# Nanobody variants against a DUF2188 domain-containing protein

Target, a DUF2188 domain-containing protein from Mycobacteriaceae: MSRPDINAGAWYLRARPDGSWDVCEPTTGEAYARVTGDPETGELRVSGDPIAGEAGAEAVRRFLRQFVP

Starting nanobody, numbered sequentially along the chain: QVQLVQSGGGLVQAGGSLRLSCAASVRDGTISLMGWYRQAPGKQRELVADINLGGSTEYADSGKGRFTISRDNAKNTVYLQMNRLKPEDTAVYYCHALSIGEDSGDAWGQGTQVTVSS

Co-folded model of the target and the binder:
Amino acid sequence: MSRPDINAGAWYLRARPDGSWDVCEPTTGEAYARVTGDPETGELRVSGDPIAGEAGAEAVRRFLRQFVP
Amino acid sequence: QVQLVQSGGGLVQAGGSLRLSCAASVRDGTISLMGWYRQAPGKQRELVADINLGGSTEYADSGKGRFTISRDNAKNTVYLQMNRLKPEDTAVYYCHALSIGEDSGDAWGQGTQVTVSS
């Protein structure tokens, strides 16, 4: 299942083909961080700017929570 | 757009209880996740608890065993029962909802102050 973009307000998360998201400044589109999920463990890894990365990881966590049985 | 209206909150002595409520106003759509976050002065907003449409809950360690989240799906309303309150629970509490559909996204309530006096 492809992953959608996530509008997290202060940040816009652009889905990438590999299942990660770029954490982008919404007015410029510039990526400041990337959030990647480990497909085996479900753990999130963050790279890039620490502030943008943490905000992005929280947005991904919320997005994924909706699918937990 | 989803709108969230919070109620509850206020001043309570340590050891007391409060119940927070938050109603989502949605024209068309489904609220897949609802939850509560809090922010104390000088700190980042943190998760307190959330609950998804199927009833699965998650709690932050700070309130685990003392706080209970629940939702009424027919009313699109989420509740947070907070027991054995501590001064460290003092914060602004924000309701959160995640909607699904073409205009899916996060919505946040206006915030309500909870103050726990010693």

Every structure and every gain, loss or tie below was computed, not measured.

## 1. Ser32 to Gln, Leu98 to Val, Ile100 to Leu

In the starting template, CDR1 Ser32 hydrogen-bonded to target Gln66. CDR3 Leu98 grazed target Arg62, Phe63 and Gln66, and nearby Ile100 grazed that glutamine. For these mutations together, the predicted binding verdict was strongly unfavorable. No reliable pose emerged, and no single mutation could be blamed.

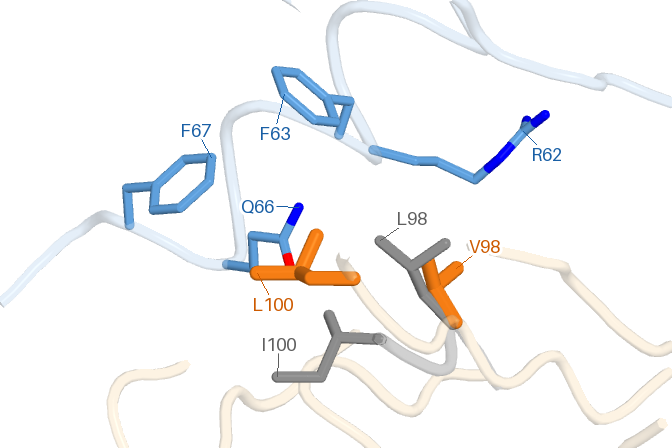
Leu98 to Val and Ile100 to Leu laid onto the template's pose, with old side chains gray, new ones orange, and target Arg62, Phe63, Gln66 and Phe67 blue. Dashes in these pictures mark polar contacts in a single prediction; some don't hold up in repeat predictions, and the text doesn't count them.

## 2. Thr30 to Ile, Ser32 to Gly, Leu98 to Phe

Binder Thr30 had no steady contact, Ser32 bonded to target Gln66, and Leu98 skimmed the target helix. With these mutations built in, the nanobody was predicted to be a tighter partner and became the template. Phe98 packed against target Ile6, Arg62, Phe63 and Gln66, while binder Ile30 and Gly32 made little or no contact. Binder Leu33 and Ile100 gained contacts with target Gln66. The aromatic ring plausibly filled a hydrophobic patch, although its contribution was not isolated here.

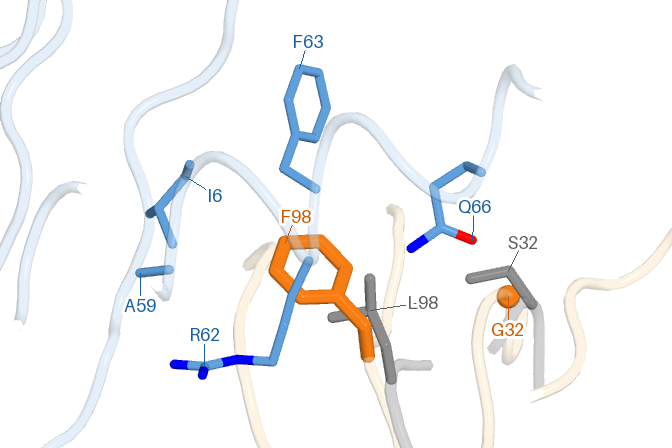
Leu98 to Phe and Ser32 to Gly, with target Ile6, Arg62, Phe63 and Gln66.

## 3. Asp50 to Asn, Ser56 to Val, Phe98 to Trp

In CDR2, Asp50 formed a salt bridge with target Arg65, and Ser56 hydrogen-bonded to target Arg65 and Pro69. Binder Phe98 covered the patch around target Phe63. The variant's computed affinity trailed the template's by far. Its placement was uncertain, leaving the lost charge, lost hydroxyl and larger ring all possible causes.

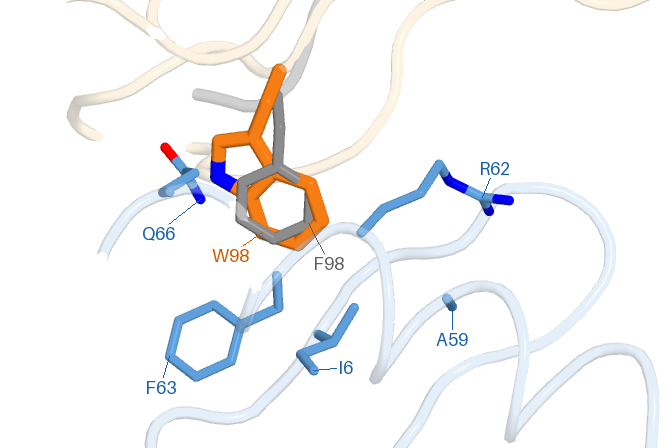
Phe98 to Trp, with target Ile6, Arg62, Phe63 and Gln66.

## 4. Asp106 to Glu

CDR3 Asp106 paired its backbone with target Asn7 and formed a salt bridge with target Arg62. The modelled verdict on Glu was favorable, and the mutation was carried forward. Glu106 kept both interactions and rested against target Ala8. Binder Trp108 now packed against target Arg62, and binder Asn52 against target Gln66, though Ser56 lost its bond to target Pro69. The extra methylene probably let the charges pair with a better surrounding fit.

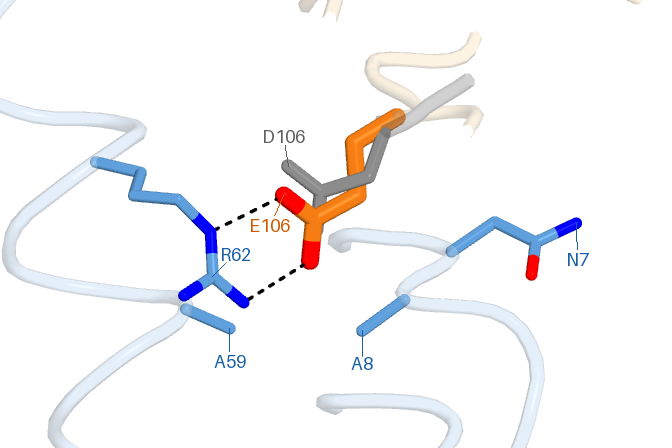
Asp106 to Glu, with target Asn7, Ala8, Ala59 and Arg62.

## 5. Asn52 to Phe

CDR2 Asn52 hydrogen-bonded to the target backbone at Arg65 and Val68, around the end of the helix. With Phe there, the target was expected to find the nanobody a much looser partner. No dependable complex was obtained. A phenyl ring cannot replace an amide's hydrogen bonds and may also have been too bulky.

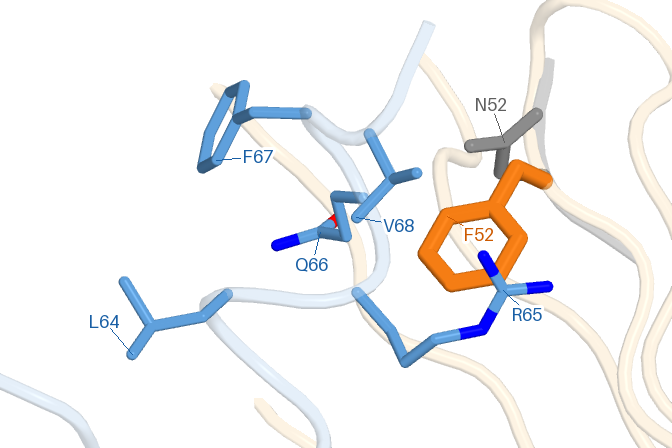
Asn52 to Phe laid onto the template's pose, with target Arg65, Gln66 and Val68.

## 6. Ser56 to Gly, Phe98 to Leu, Glu106 to Gln

Binder Ser56 bonded to target Arg65, Phe98 lay against the target helix, and Glu106 paired with target Arg62. Predicted affinity fell far below the template's, and the pose was unresolved. A hydroxyl, a ring and a charge disappeared together, so their costs could not be separated.

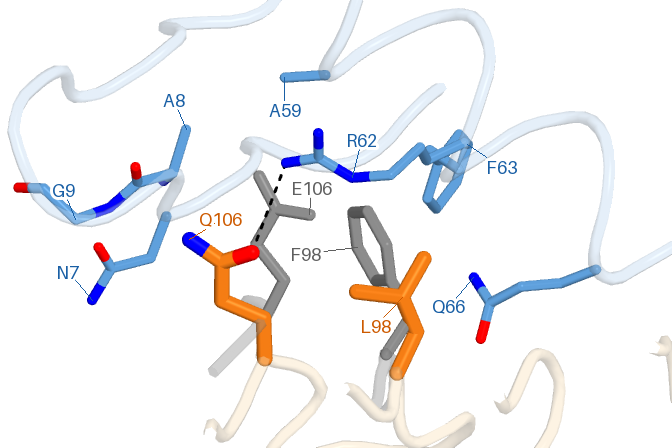
Phe98 to Leu and Glu106 to Gln, with target Asn7, Arg62, Phe63 and Gln66.

## 7. Gly32 to Tyr

CDR1 Gly32 only brushed target Gln66. For Tyr, the computed binding verdict was strongly unfavorable. Without a trustworthy pose, contacts offered no explanation, but there may have been too little room for a large ring beside the target helix.

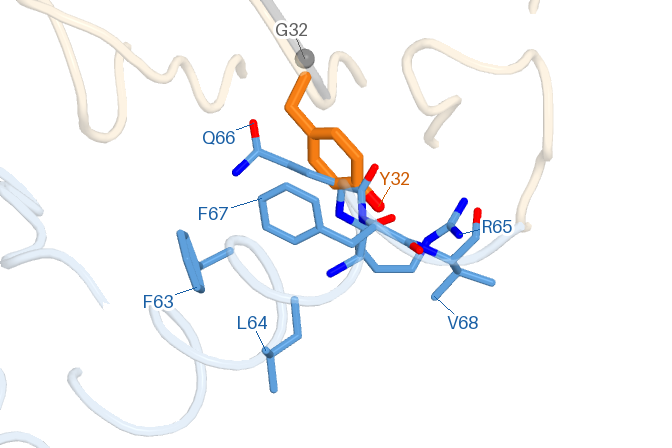
Gly32 to Tyr laid onto the template's pose, with target Phe63 through Val68.

## 8. Leu33 to Ser, Ile51 to Leu, Ser104 to Thr

CDR1 Leu33 packed against target Arg62, Arg65 and Gln66, whereas CDR2 Ile51 had no steady contact. CDR3 Ser104 touched target Pro4 and paired backbones with target Asn7. So mutated, the nanobody was modelled as a far looser partner, with no settled pose. Losing leucine's nonpolar surface was one plausible cause, not tested alone.

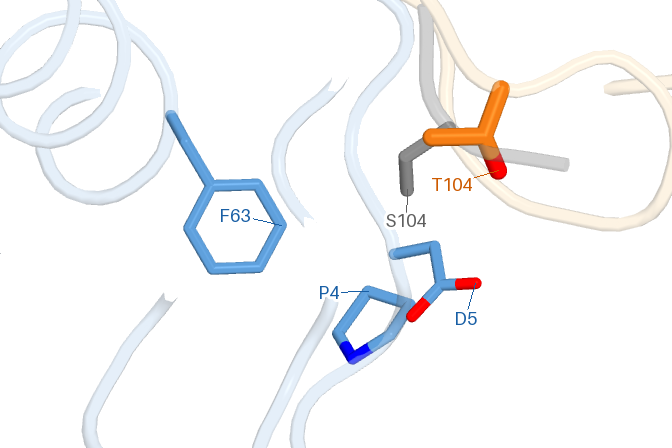
Ser104 to Thr laid onto the template's pose, with target Pro4, Asp5 and Phe63.

## 9. Asn52 to Thr

Binder Asn52 bonded to the backbone of target Arg65 and Val68 and leaned on target Gln66. The affinity predicted with Thr trailed the template's. Thr52 merely grazed those residues, and binder Ser56 lost its side-chain bond to target Arg65. Polarity alone seemed insufficient without asparagine's reach.

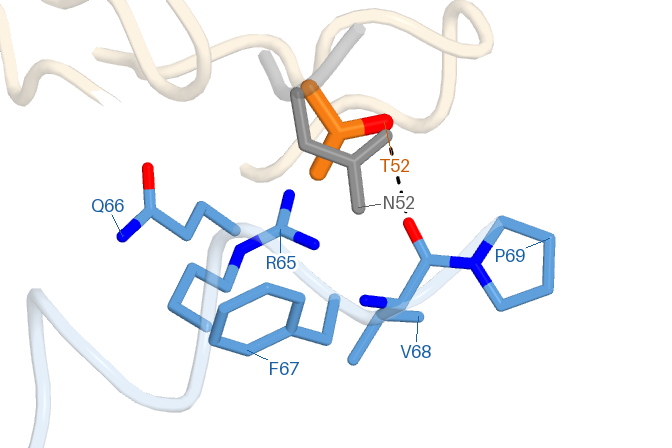
Asn52 to Thr, with target Arg65, Gln66 and Val68.

## 10. Gly32 to Ala, Glu58 to Gly, Ser104 to Gly

Binder Gly32 brushed target Gln66, CDR2 Glu58 formed a salt bridge with target Arg65, and Ser104 contacted target Pro4 and Asn7. The predicted verdict on this combination was strongly unfavorable, and no binding mode was established. The missing charge, crowding at position 32 or a floppier CDR3 could each have contributed.

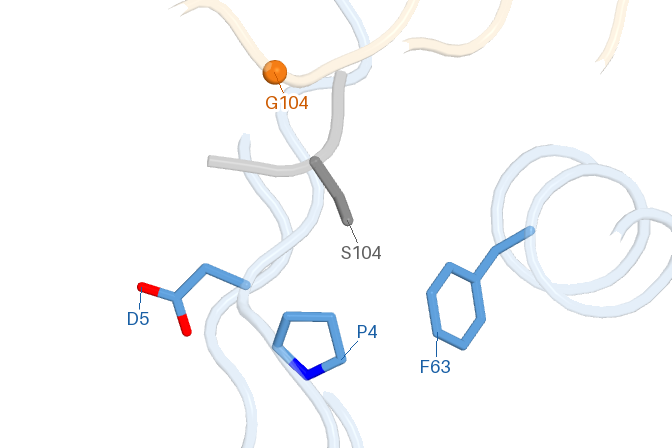
Ser104 to Gly, with target Pro4, Asp5 and Phe63.

## 11. Glu58 to Arg, Ser104 to Thr, Glu106 to Arg

Binder Glu58 and Glu106 paired with target Arg65 and Arg62, respectively, while Ser104 lay along the target's N-terminal loop. These mutations were predicted to make the nanobody a much looser partner. It could not be placed reliably. Repulsion between the new arginines and the target's own was a likely factor, though neither reversal was isolated.

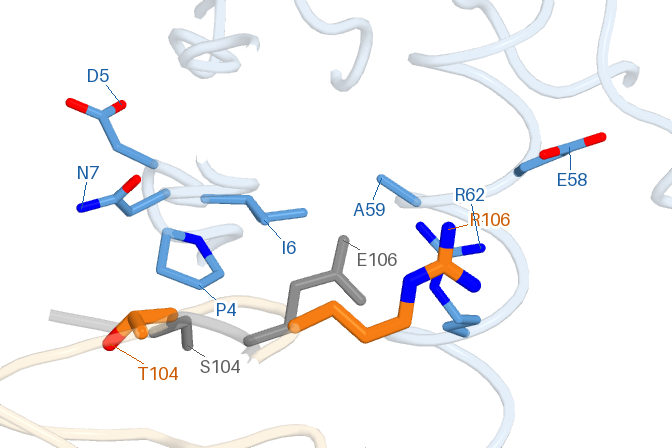
Ser104 to Thr and Glu106 to Arg laid onto the template's pose, with target Pro4, Asp5, Asn7 and Arg62.

## 12. Phe98 to Ile

Binder Phe98 contacted target Ile6, Arg62, Phe63 and Gln66. With Ile, computed affinity lagged far behind the template's. Ile98 retained target Arg62 and Gln66 but lost the hydrophobic Ile6 and Phe63, and binder Ser104 and Trp108 also lost packing. This single mutation suggested that the patch needed phenylalanine's length and flat shape as well as its hydrophobicity.

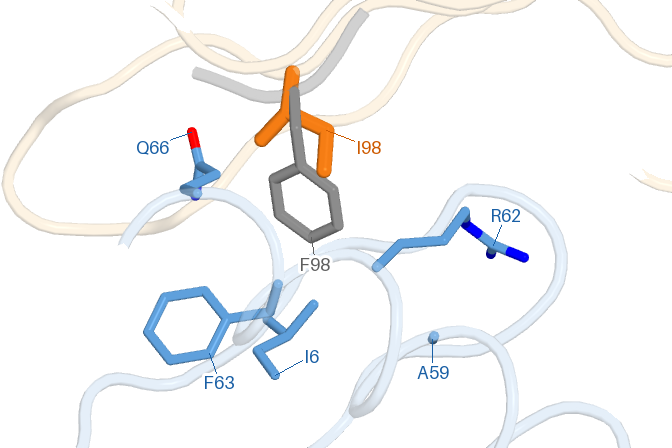
Phe98 to Ile, with target Ile6, Arg62, Phe63 and Gln66.

## 13. Asn52 to Ser

Binder Asn52 spanned the target backbone at Arg65 and Val68. For Ser, the modelled binding verdict was unfavorable. Ser52 kept the bond to target Val68 but not to Arg65, and new contacts from binder Leu53 and Ser56 did not compensate. As with Thr, a short hydroxyl side chain apparently could not replace the amide.

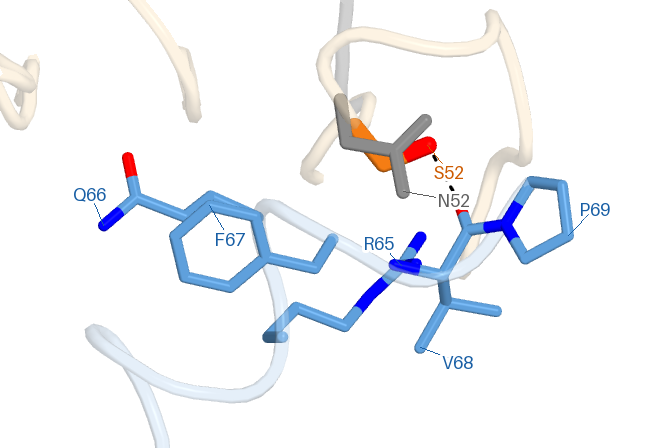
Asn52 to Ser, with target Arg65, Gln66 and Val68.

## 14. Asp103 to Pro

CDR3 Asp103 had no steady contact with the target. With Pro engineered in, the nanobody was predicted to be a tighter partner and became the template. Pro103 packed against target Asp5. Binder Ser104 left target Pro4, paired backbones with target Asp5 and touched target Phe63, while binder Ser99 gained a backbone bond to target Gln66. Proline probably stiffened the loop in a useful shape, and removing an acid near target Asp5 may have helped.

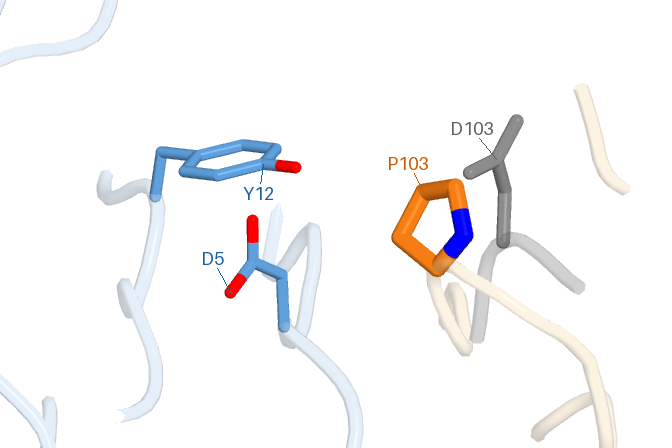
Asp103 to Pro, with target Asp5 and Tyr12.

## 15. Glu102 to Arg

CDR3 Glu102 only grazed target Pro4. The affinity computed with Arg roughly equalled that of the template, which was retained. Arg102 hydrogen-bonded to target Ser2 and Arg3 and packed against target Pro4, but binder Ile100 lost its packing against target Gln66. Bonds to a presumably mobile chain end may have been worth little.

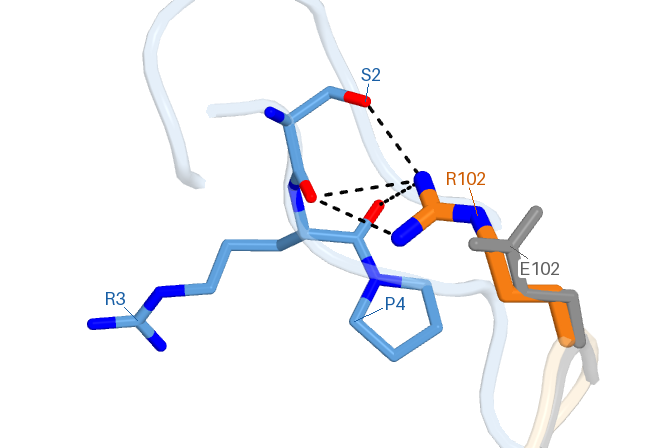
Glu102 to Arg, with target Ser2, Arg3 and Pro4.

## 16. Gly105 to Thr

CDR3 Gly105 lightly touched target Asn7. The predicted verdict on Thr was neutral, and it was not kept. Thr105 packed against target Asn7, and binder Pro103 reached target Asn7 and Tyr12. However, binder Leu33, Ser99 and Ile100 each lost an interaction with target Gln66, so gains and losses apparently cancelled.

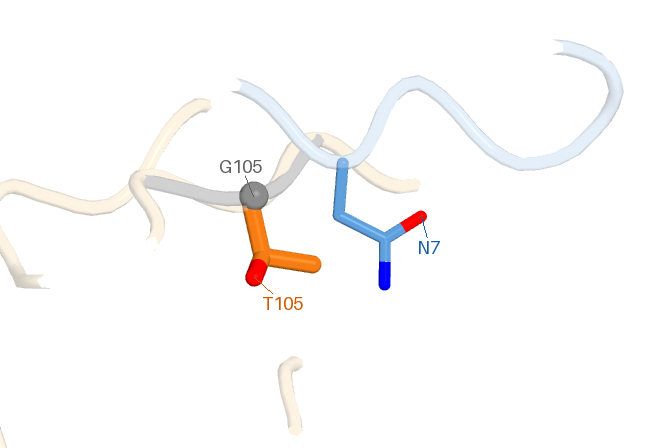
Gly105 to Thr, with target Asn7.

## 17. Thr57 to Gln

CDR2 Thr57 scarcely reached target Arg65. With Gln in its place, the target was expected to find an essentially unchanged partner, and the template stood. The contact remained marginal, suggesting that this side chain contributed little.

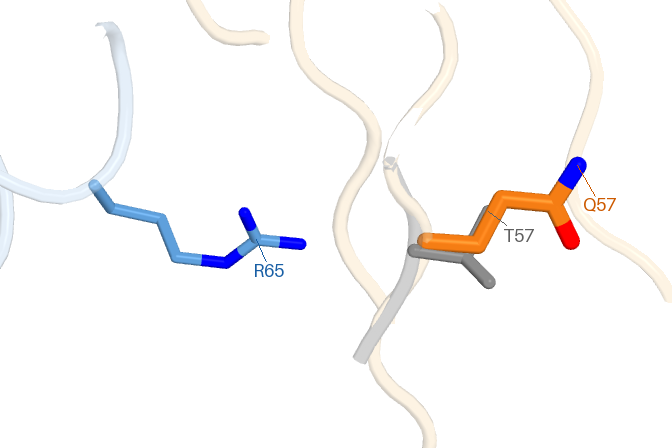
Thr57 to Gln, with target Arg65.

## 18. Ser104 to Thr

Binder Ser104 paired backbones with target Asp5 and Asn7 and rested against target Phe63. Modelled affinity with Thr trailed the template's. Thr104 gained packing against target Pro4 but lost the bond to target Asp5, and binder Pro103 and Ser99 lost contacts too. The branched side chain probably nudged the loop out of position.

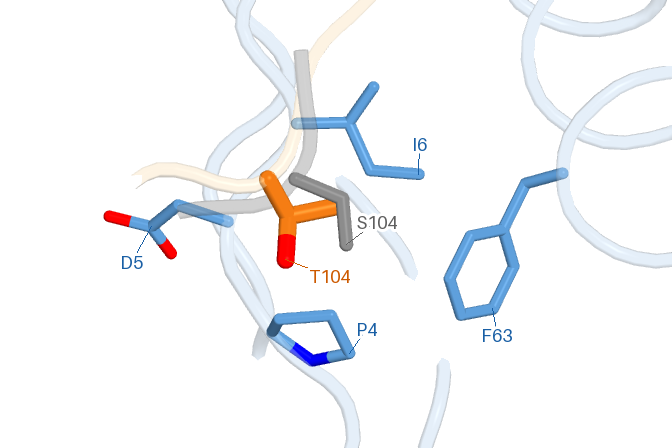
Ser104 to Thr, with target Pro4, Asp5, Ile6 and Phe63.

## 19. Thr57 to Ile, Ile100 to Thr, Ser104 to Asn

Binder Thr57 grazed target Arg65, Ile100 packed against target Gln66 and Phe67, and Ser104 contacted target Asp5, Asn7 and Phe63. The computed verdict on this set was unfavorable. Ile57 stayed peripheral, while Thr100 traded its packing for a hydrogen bond to target Gln66. Asn104 left target Phe63 and bonded to target Asp5 through its side chain instead of its backbone. Binder Leu33 and Ser99 also released target Gln66. Lost packing and backbone bonding plausibly mattered, though the mutations' shares were unknown.

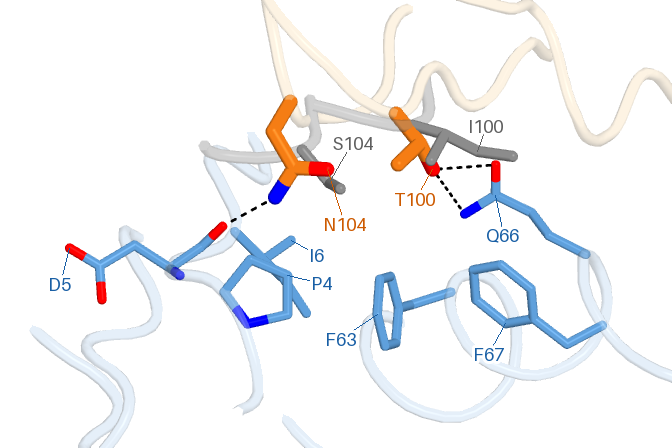
Ser104 to Asn and Ile100 to Thr, with target Asp5, Phe63, Gln66 and Phe67.

## The final design

Variant 14 was the best overall, with predicted binding far better than the start's. It carried Thr30 to Ile, Ser32 to Gly, Leu98 to Phe, Asp103 to Pro and Asp106 to Glu.

Final sequence: QVQLVQSGGGLVQAGGSLRLSCAASVRDGIIGLMGWYRQAPGKQRELVADINLGGSTEYADSGKGRFTISRDNAKNTVYLQMNRLKPEDTAVYYCHAFSIGEPSGEAWGQGTQVTVSS

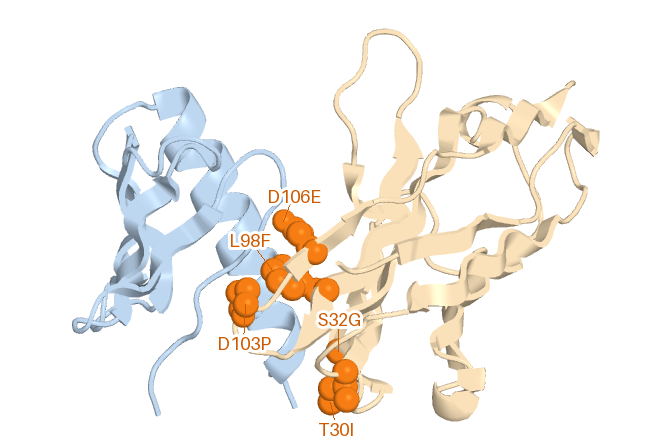
The whole final complex, with the target pale blue, the binder pale orange and side chains that differ from the start as orange spheres.

## What this target wanted from a binder

The predictions favored a binder that held both the target helix and its N-terminal loop. At the center, they preferred Phe at binder position 98 against target Ile6 and Phe63, with nonpolar binder Leu33 and Ile100 along the helix. Asn52 outperformed every replacement tried, probably because its amide reached the backbone at the helix end.

Acids faced the target's arginines: binder Asp50 and Glu58 met Arg65, and Glu106, preferred over Asp, met Arg62. Along the target loop, the predictions favored binder Pro103 followed by a small Ser104, whose backbone paired with target Asp5 and Asn7.

They argued against Tyr at binder position 32, Ile at 98 and Thr at 104. Removing or reversing the arginine-facing charges also fared badly, although always alongside other mutations. Changes at binder positions 57, 102 and 105 were tolerated but brought no predicted gain, even when they added contacts.